User: The site I want to bind mixes greasy side chains with loop backbone that needs hydrogen-bond partners. How can a nanobody satisfy both? The target is a Por secretion system C-terminal sorting domain-containing protein from Maribacter ulvicola.

Target sequence: MLFMVVSVGLYAQDTIHINNLPNDEISGFKLYPNPVIADIVYVTSQHNTLKEVKIYNVFGELVLNEKLTAKAMNISKLSPGVYVVQVTEQGKSITRKLVVK

Starting nanobody: QVQLVESGGGLVQPGGSLRLSCVASGFTSGNESINWFRQAPGKEREFVAGVNVLIDFTYYADSVKGRFTVSRDDAKNTVYLQMNSLKPEDTGVYYCKRTLLFTDFGLWGQGTQVTVSS

The two are predicted to dock like this:
Amino acid sequence: MLFMVVSVGLYAQDTIHINNLPNDEISGFKLYPNPVIADIVYVTSQHNTLKEVKIYNVFGELVLNEKLTAKAMNISKLSPGVYVVQVTEQGKSITRKLVVK
Amino acid sequence: QVQLVESGGGLVQPGGSLRLSCVASGFTSGNESINWFRQAPGKEREFVAGVNVLIDFTYYADSVKGRFTVSRDDAKNTVYLQMNSLKPEDTGVYYCKRTLLFTDFGLWGQGTQVTVSS
């Protein structure tokens, strides 16, 4: 079926910047607990090297930006709500929804 | 290059309904948040309702929960605000704002007037 190959321009016009392999961007990535009730969330990966963690509110405003060498991240300044978390490690990135209660 | 055009405002009696549209011309990325704000005479612009497209999450100000609904038509690059059970305090100019996530880039529309009056 030629439509599988060519439907088509969508493969060539991906929305944003990256190739289409979400969980391959940072191997072993975990963000927990989620929902989080306390002031600490854990951000881990297979290699656990330096991570840049950016947290945005639902409006797209940056509300927390931290370079993290530990696994634990203090989020006490975040109000209860839903957030977008972008993590970069060694030039690779991943995005997650975080629910803060 | 990308522009936002609001439409659907008008004069309506209390208890009535309106549907506002926010059309984004040009290409959109899906990494965005689209939000409705309103400004009543003599007041500051306030948040009404919105959608974070990246995580597919809609959210509402307490004053409009249960009465207003945000929806999308991605084929038309349009976000709708369905406003039901309208009250005089909903009167104002309604603006949509598009913010690209992971950037500081945001765009406002020109606004559409909503008047709720008998």
């Amino acid at each position: 079926m030629l439509f599988m190959v060519v439907s088509v321009g969508l493969y060539a016009q991906d929305t944003i910047h990256i190739n289409n392999l979400p969980n391959d961007e940072i191997s072993g990535f975990k963000l927990y607990p989620n929902p989080v009730i306390a002031d600490i969330v854990y951000v881990t990966s297979q290699h656990n090297t330096l991570k840049e963690v950016k947290i945005y509110n639902v409006f797209g405003e940056l509300v927390l930006n931290e370079k993290l060498t530990a696994k634990a991240m203090n989020i006490s300044k975040l109000s209860p709500g839903v957030y977008v978390v972008q993590v970069t490690e060694q030039g690779k990135s991943i995005t997650r929804k975080l629910v803060v209660k | 290059q990308v522009q936002l055009v609001e439409s659907g405002g008008g004069l309506v009696q209390p208890g009535g309904s309106l549907r506002l549209s926010c059309v984004a011309s040009g290409f959109t990325s899906g990494n965005e948040s689209i939000n409705w704000f309103r400004q009543a005479p003599g007041k500051e612009r306030e948040f009404v309702a919105g959608v974070n497209v990246l995580i597919d999450f809609t959210y509402y100000a307490d004053s409009v929960k249960g009465r207003f609904t945000v929806s999308r038509d991605d084929a038309k690059n349009t976000v709708y605000l369905q406003m039901n059970s309208l009250k005089p305090e909903d009167t104002g100019v309604y603006y949509c704002k598009r913010t690209l996530l992971f950037t500081d880039f945001g765009l406002w529309g020109q606004g559409t007037q909503v008047t709720v009056s008998s």

Reply: Every structure and binding outcome here is a computational judgment of a modelled interface, not a measurement. Initially, binder Ser33, Asn52 and Tyr59 hydrogen-bond to the backbone of target Val58, while binder Ser33, Asn35, Phe47 and Tyr59 surround target Phe59. Binder Ile55, Phe57 and Phe102 cover neighbouring strands.

User: What is Phe27Ser + Ser29Pro likely to do to binding?

Reply: Likely nothing, so the starting design stays. Neither CDR1 residue has a steady target contact beforehand. The pose shifts, with the proline meeting target Asn20 and binder Leu54 reaching target Leu21, but these additions bring no clear benefit.

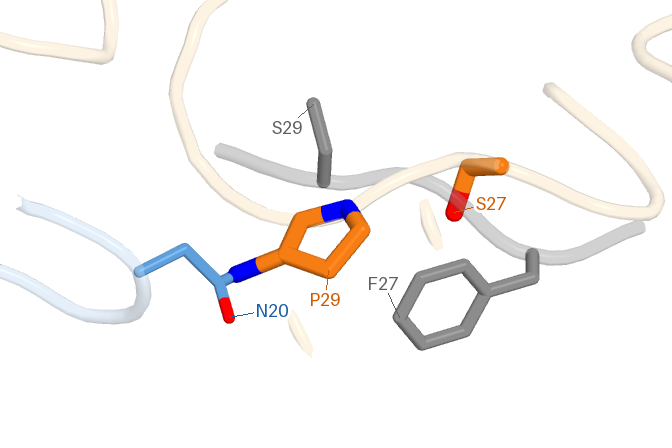
Phe27Ser + Ser29Pro near target Asn20, with the old binder overlaid on the new pose, old side chains gray, new ones orange and target residues blue. Each close-up shows one of several predicted models, with close polar atoms joined by dashes; only those that persist from model to model count as bonds in the text.

User: For Ser33Ile + Phe57Gln + Phe102Asn, which way does binding move?

Reply: Sharply downward, in the prediction, with no reliable pose. Binder Ser33 originally bonds to the target backbone, Phe57 covers target Val58 and Val82, and Phe102 lies against target Tyr56, Val84 and Gln86. Losing a hydroxyl and two rings plausibly undermines both polar and hydrophobic recognition.

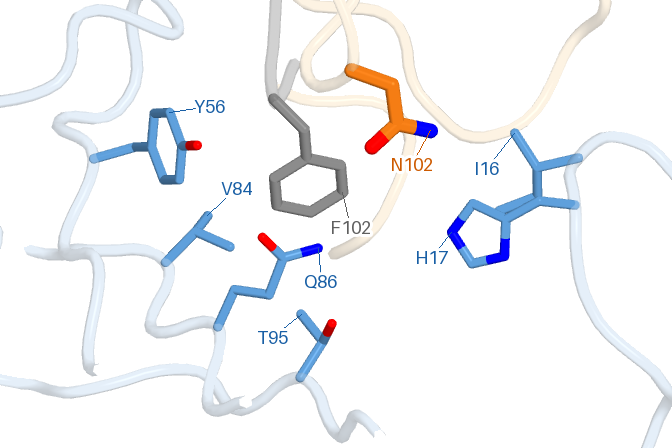
Phe102Asn overlaid on the earlier pose, near target Tyr56, Val84 and Gln86.

User: Can I order Ser29Tyr + Tyr59Asn without worrying about losing binding?

Reply: No, binding is predicted to drop. Binder position 29 has no steady contact either way. In CDR2, Tyr59 provides a hydrogen bond and packing at target Val58 and Phe59, whereas asparagine only grazes Val58 in a shifted pose. It is probably too short to do both jobs.

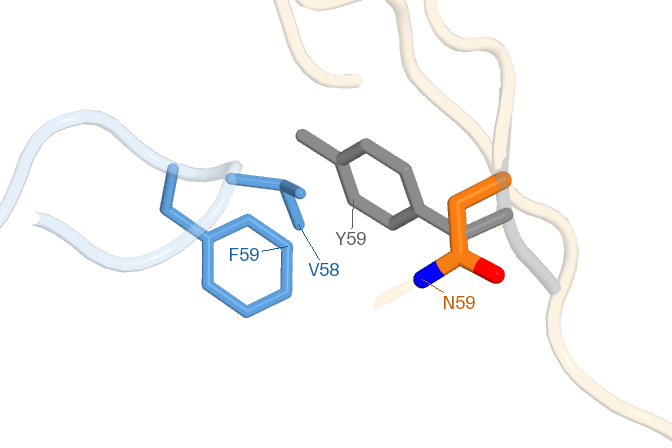
Tyr59Asn beside target Val58 and Phe59.

User: If we swap in Ser33Gly + Leu101Ile + Phe102Trp, does the binder hold on any differently?

Reply: Yes, its predicted hold weakens. Glycine gives up the serine's contacts with target Val58 and Phe59, and the pose shifts. In CDR3, Ile101 keeps target Gly60 and adds Thr15 and Glu61, but Trp102 leaves the strand patch and merely brushes target Gly60. A larger ring need not make more contact.

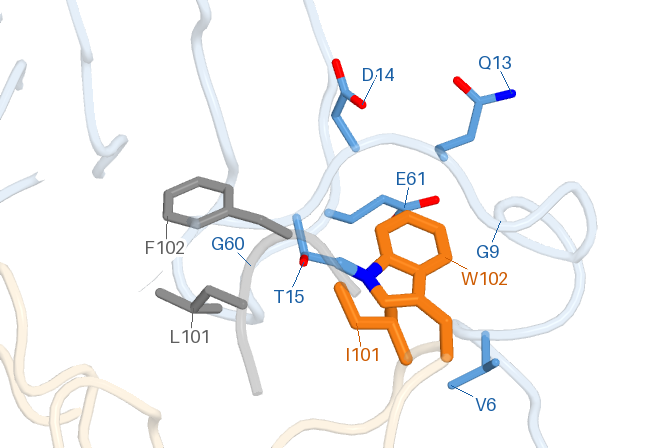
Leu101Ile + Phe102Trp near target Thr15, Gly60 and Glu61, with the old binder overlaid on the new pose.

User: Is Asn31Arg + Val53Ile expected to increase affinity?

Reply: No, no real change is expected, and the starting design remains the best so far. These CDR1 and CDR2 positions make no lasting target contact before or after, which may explain why the added charge and bulk are tolerated.

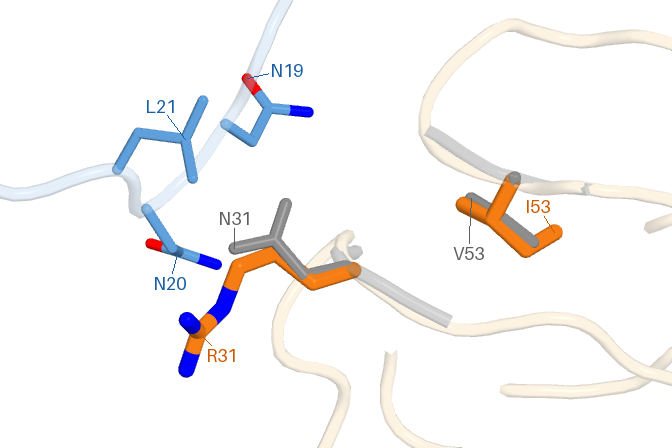
Asn31Arg + Val53Ile with target Asn19, Asn20 and Leu21, the old binder overlaid on the new pose.

User: Identify the impact of Gly30Ser + Phe57Tyr on binding strength.

Reply: Predicted strength increases, making this the best design so far. Binder Tyr57 retains the ring's packing against target Val58 and Val82, while the serine lightly touches target Asn19, where glycine had no steady contact. The pose shifts, bringing binder Leu54 against target Thr95. That adjustment may help, though neither substitution can take sole credit.

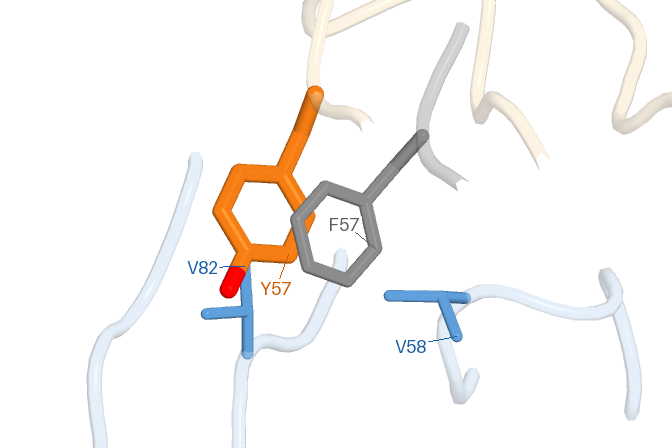
Phe57Tyr beside target Val58 and Val82.

User: With those two carried forward, what is Asn31Met + Ser33Tyr likely to do?

Reply: It is predicted to diminish binding greatly, and no dependable pose emerges. Binder Asn31 has no steady contact to lose, but Ser33 sits against target Val58 and Phe59. A tyrosine probably cannot fit there and place its hydroxyl where serine does.

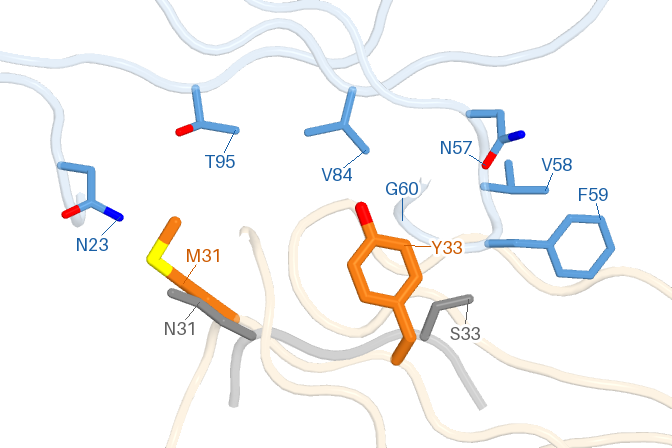
Asn31Met + Ser33Tyr with target Asn57, Val58, Phe59 and Gly60.

User: In which direction does Ser30Trp + Asn35Thr move binding?

Reply: Downward: modelled binding deteriorates. The tryptophan turns a light touch on target Asn19 into packing against Asn19 and Leu21, and threonine keeps the asparagine's contact with target Phe59. In the shifted pose, binder Leu101 also gains target Val84. The contacts do not explain the decline.

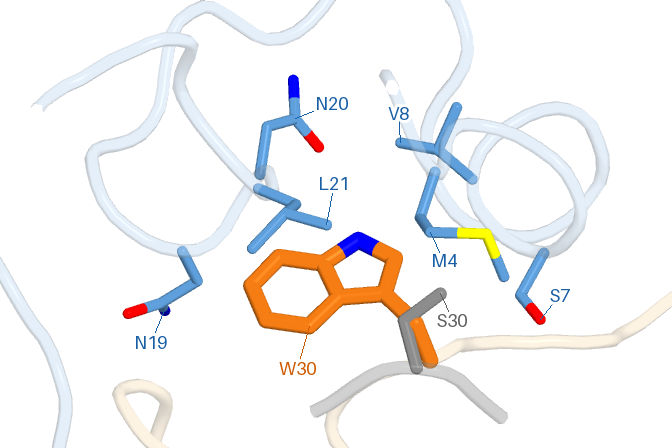
Ser30Trp near target Asn19, Asn20 and Leu21.

User: Can I order Leu54Ile + Leu101Ser and expect to keep binding?

Reply: No, a large drop is predicted. The binder adopts a different pose, with its residue 54 moving from target Thr95 to Ile18, and Ser101 losing the leucine's contact with target Gly60. Removing a hydrophobic CDR3 side chain may destabilize the earlier arrangement, though the altered branching in CDR2 could also matter.

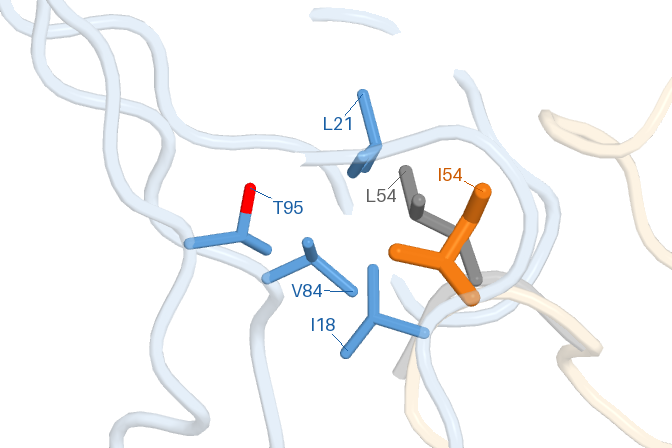
Leu54Ile with target Ile18 and Thr95, the old binder overlaid on the new pose.

User: Does Asn31Leu + Tyr59Val change how the binder holds on?

Reply: Yes, its computed hold is far weaker. Leucine gains packing against target Ile18 and Asn20, and valine still meets target Val58 and Phe59, but the tyrosine's hydrogen bond disappears. As the pose shifts, binder Asn52 packs against target Val58 and binder Leu54 leaves target Thr95. Extra packing seems a poor replacement for that bond.

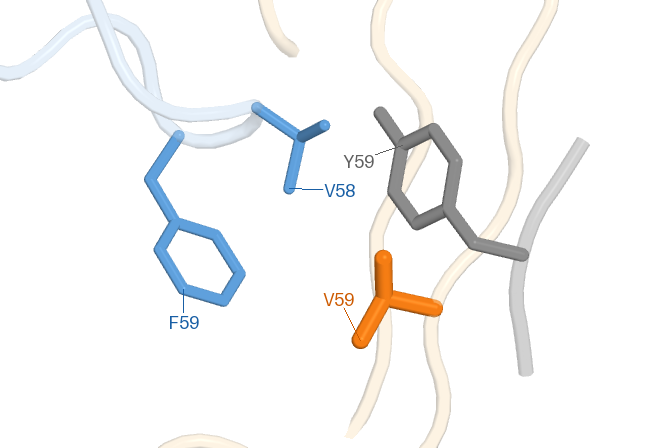
Tyr59Val beside target Val58 and Phe59.

User: Should Ser33Phe + Leu54Asn raise affinity?

Reply: No, a large decrease is expected, with no trustworthy pose. Phenylalanine's side chain cannot supply the serine's hydrogen bond to target Val58 and may crowd that loop. Asparagine also puts a polar group in place of the leucine resting on target Thr95.

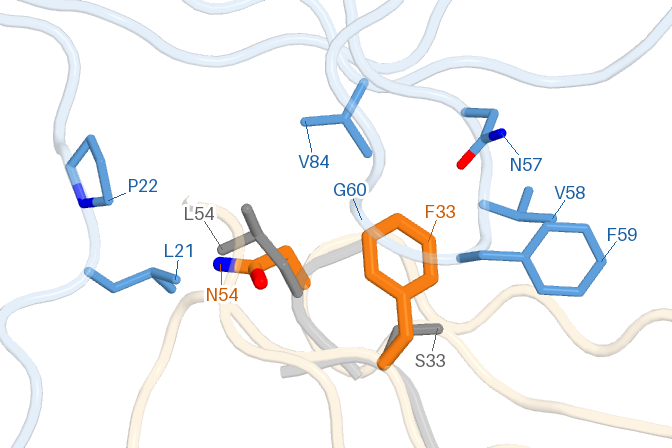
Ser33Phe + Leu54Asn overlaid on the earlier pose, with target Leu21, Val58, Phe59 and Val84.

User: What impact does Thr99Val + Leu100Ile + Gly106Ser have on binding strength?

Reply: Predicted strength increases, and this becomes the best design so far. In CDR3, Ile100 packs against target Ile18, where leucine had no steady contact. Val99 keeps a light touch on target Phe59 but not Gly60, and binder position 106 stays out of contact.

In CDR1, Gly26 and Thr28 gain backbone-to-backbone hydrogen bonds with target Ile16, and Thr28 also bonds to target His17. The new packing may help settle this target loop against CDR1, although the three substitutions are not separated.

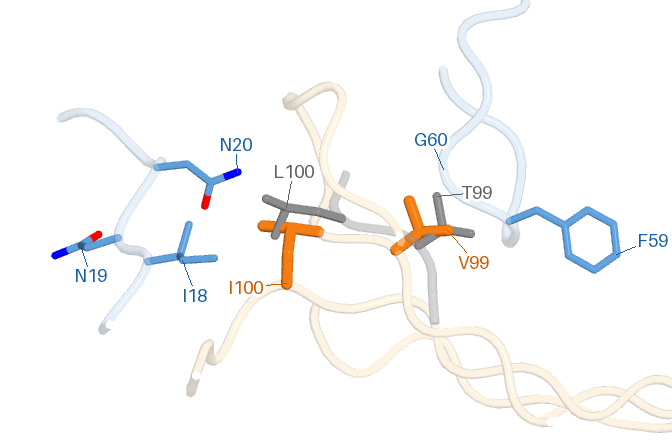
Thr99Val + Leu100Ile with target Ile18, Phe59 and Gly60.

User: Building on that design, what is Ser29Ile + Ser33Gly + Thr103Glu likely to do?

Reply: It is expected to weaken binding severely, leaving the pose uncertain. Binder Ser29 and Ser33 bond to the backbone of target Ile18 and Val58, respectively, and neither replacement has a hydroxyl. Glutamate also adds charge where binder Thr103 meets target Asn20. Any of these could contribute.

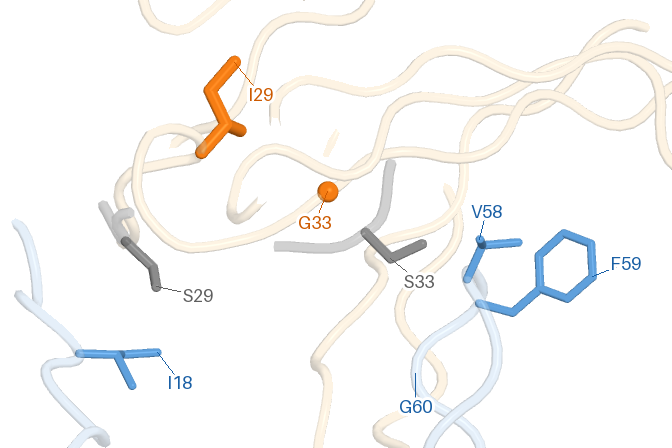
Ser29Ile + Ser33Gly overlaid on the earlier pose, with target Ile18, Val58 and Phe59.

User: For Thr28Asn + Asn35Gly + Leu101Pro, indicate the direction of any change.

Reply: Predicted binding moves steeply downward. Binder Asn28 preserves the threonine's contacts with target Thr15 through Ile18. Pro101 keeps a backbone hydrogen bond to target Asn20 but loses Gly60. Although binder Ile100 gains target Asn20, binder positions 33 and 35 both stop packing against target Phe59, suggesting that enclosing this ring matters.

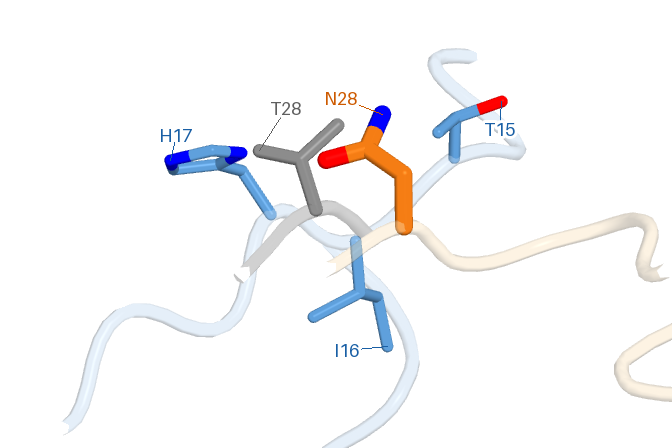
Thr28Asn beside target Thr15, Ile16 and His17.

User: Can I order Ser33Asp + Ile100Glu + Leu101Tyr without risking binding?

Reply: No, predicted binding falls heavily, and the binder has no convincing placement. Acidic groups replace the serine bonded to target Val58 and the isoleucine against target Ile18, where burying charge is probably costly. Tyrosine also adds bulk where leucine meets target Gly60.

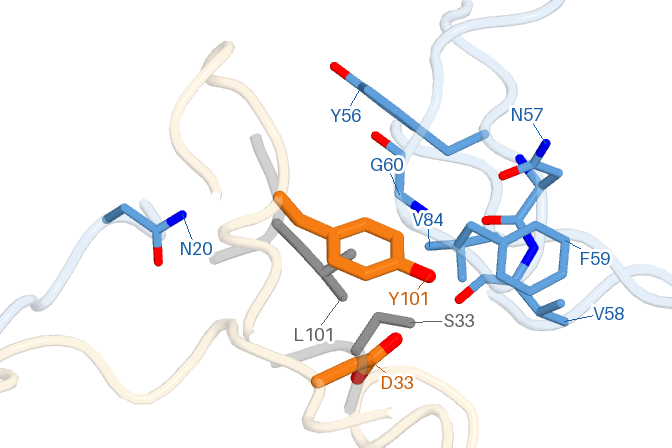
Ser33Asp + Leu101Tyr overlaid on the earlier pose, with target Asn20, Val58, Phe59 and Gly60.

User: With Gly26Lys + Ile55Leu + Phe102Val, does the binder grip any differently?

Reply: Yes, its modelled grip is much poorer, with no reliable pose. Beforehand, the glycine bonds to target Ile16, the isoleucine covers target Val84 and Lys97, and the phenylalanine spans target Leu21, Tyr56, Val84 and Gln86. Valine is probably too small for that patch, while lysine and leucine could disturb the other contacts.

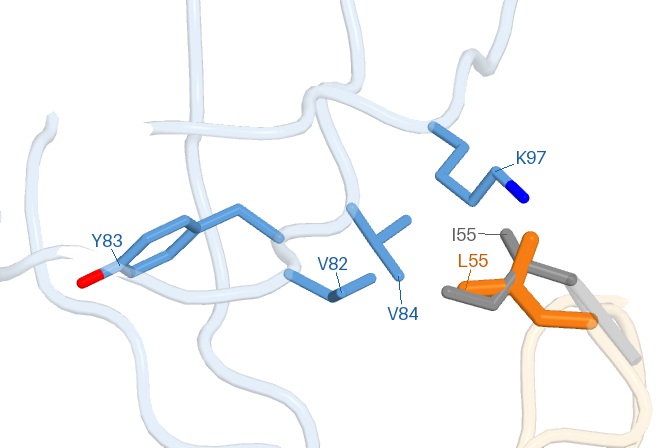
Ile55Leu near target Val82, Val84 and Lys97.

User: Is Ser33Pro + Tyr59Ala expected to increase affinity?

Reply: No, a large decrease is expected, and the binder cannot be placed with confidence. Binder Ser33 and Tyr59 both bond to the backbone of target Val58 and lie against target Phe59. Proline and alanine remove both hydroxyls and the tyrosine's ring, which probably leaves this target loop poorly anchored.

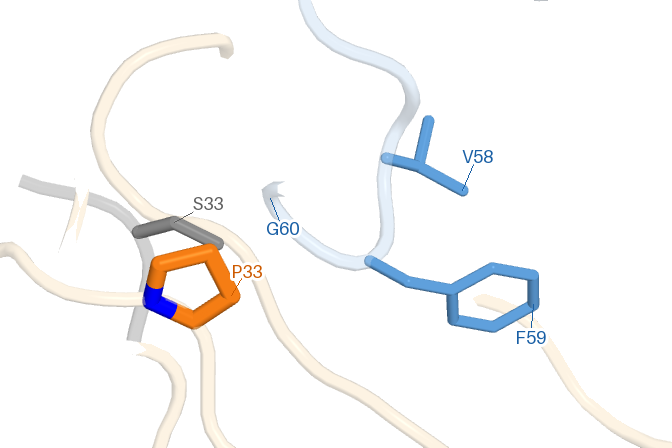
Ser33Pro beside target Val58, Phe59 and Gly60.

User: Identify the impact of Val53Leu + Leu54Ala on binding strength.

Reply: Predicted strength increases, and both substitutions are kept. Binder position 53 still has no steady contact, while Ala54 only skims target Val84 and Thr95, in place of the leucine's packing against Thr95. A smaller side chain might let CDR2 settle more comfortably, but the contacts alone do not explain the gain.

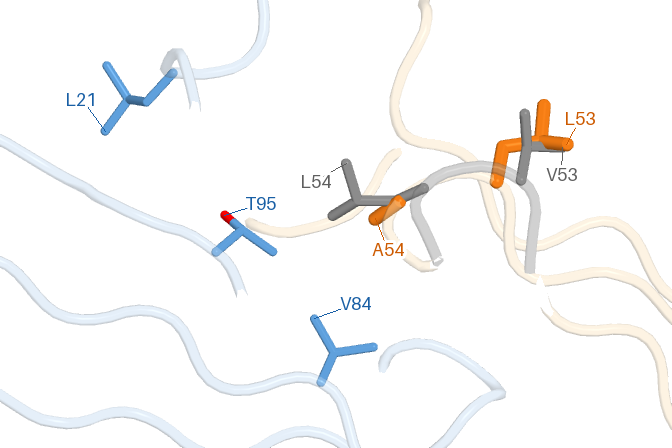
Val53Leu + Leu54Ala with target Leu21, Val84 and Thr95.

User: Which design is best overall, and what does this target want from a binder?

Reply: The best design carries Gly30Ser + Val53Leu + Leu54Ala + Phe57Tyr + Thr99Val + Leu100Ile + Gly106Ser. It is predicted to bind far better than the starting nanobody, and its interface is modelled with confidence.

Final nanobody: QVQLVESGGGLVQPGGSLRLSCVASGFTSSNESINWFRQAPGKEREFVAGVNLAIDYTYYADSVKGRFTVSRDDAKNTVYLQMNSLKPEDTGVYYCKRVILFTDFSLWGQGTQVTVSS

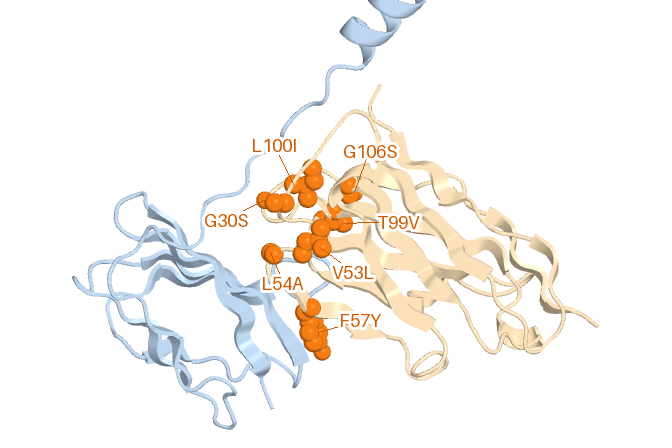
The whole final complex, with the target pale blue, the binder pale orange and side chains that differ from the start as orange spheres.

The predictions favor a binder that grips the target's Val58 and Phe59 loop with both hydrogen bonds and packing. Binder Ser33, Asn52 and Tyr59 supply neutral polar groups for its backbone, while binder Asn35 and Phe47 help enclose the ring. Over the adjoining target strands, they favor hydrophobic cover from binder Ile55 and the aromatic Tyr57 and Phe102. Along target Ile16 to Ile18, the favored arrangement combines hydrogen bonds from binder Gly26, Thr28 and Ser29 with packing from the branched, nonpolar Ile100.

They argue for keeping the small serine at binder position 33, the tyrosine at 59, the leucine at 101 and the phenylalanine at 102. Every variant that replaces one of these fares worse, though always alongside other substitutions. They also discourage placing charge against the target's greasy side chains, or trading a hydrogen bond to its backbone for extra packing elsewhere.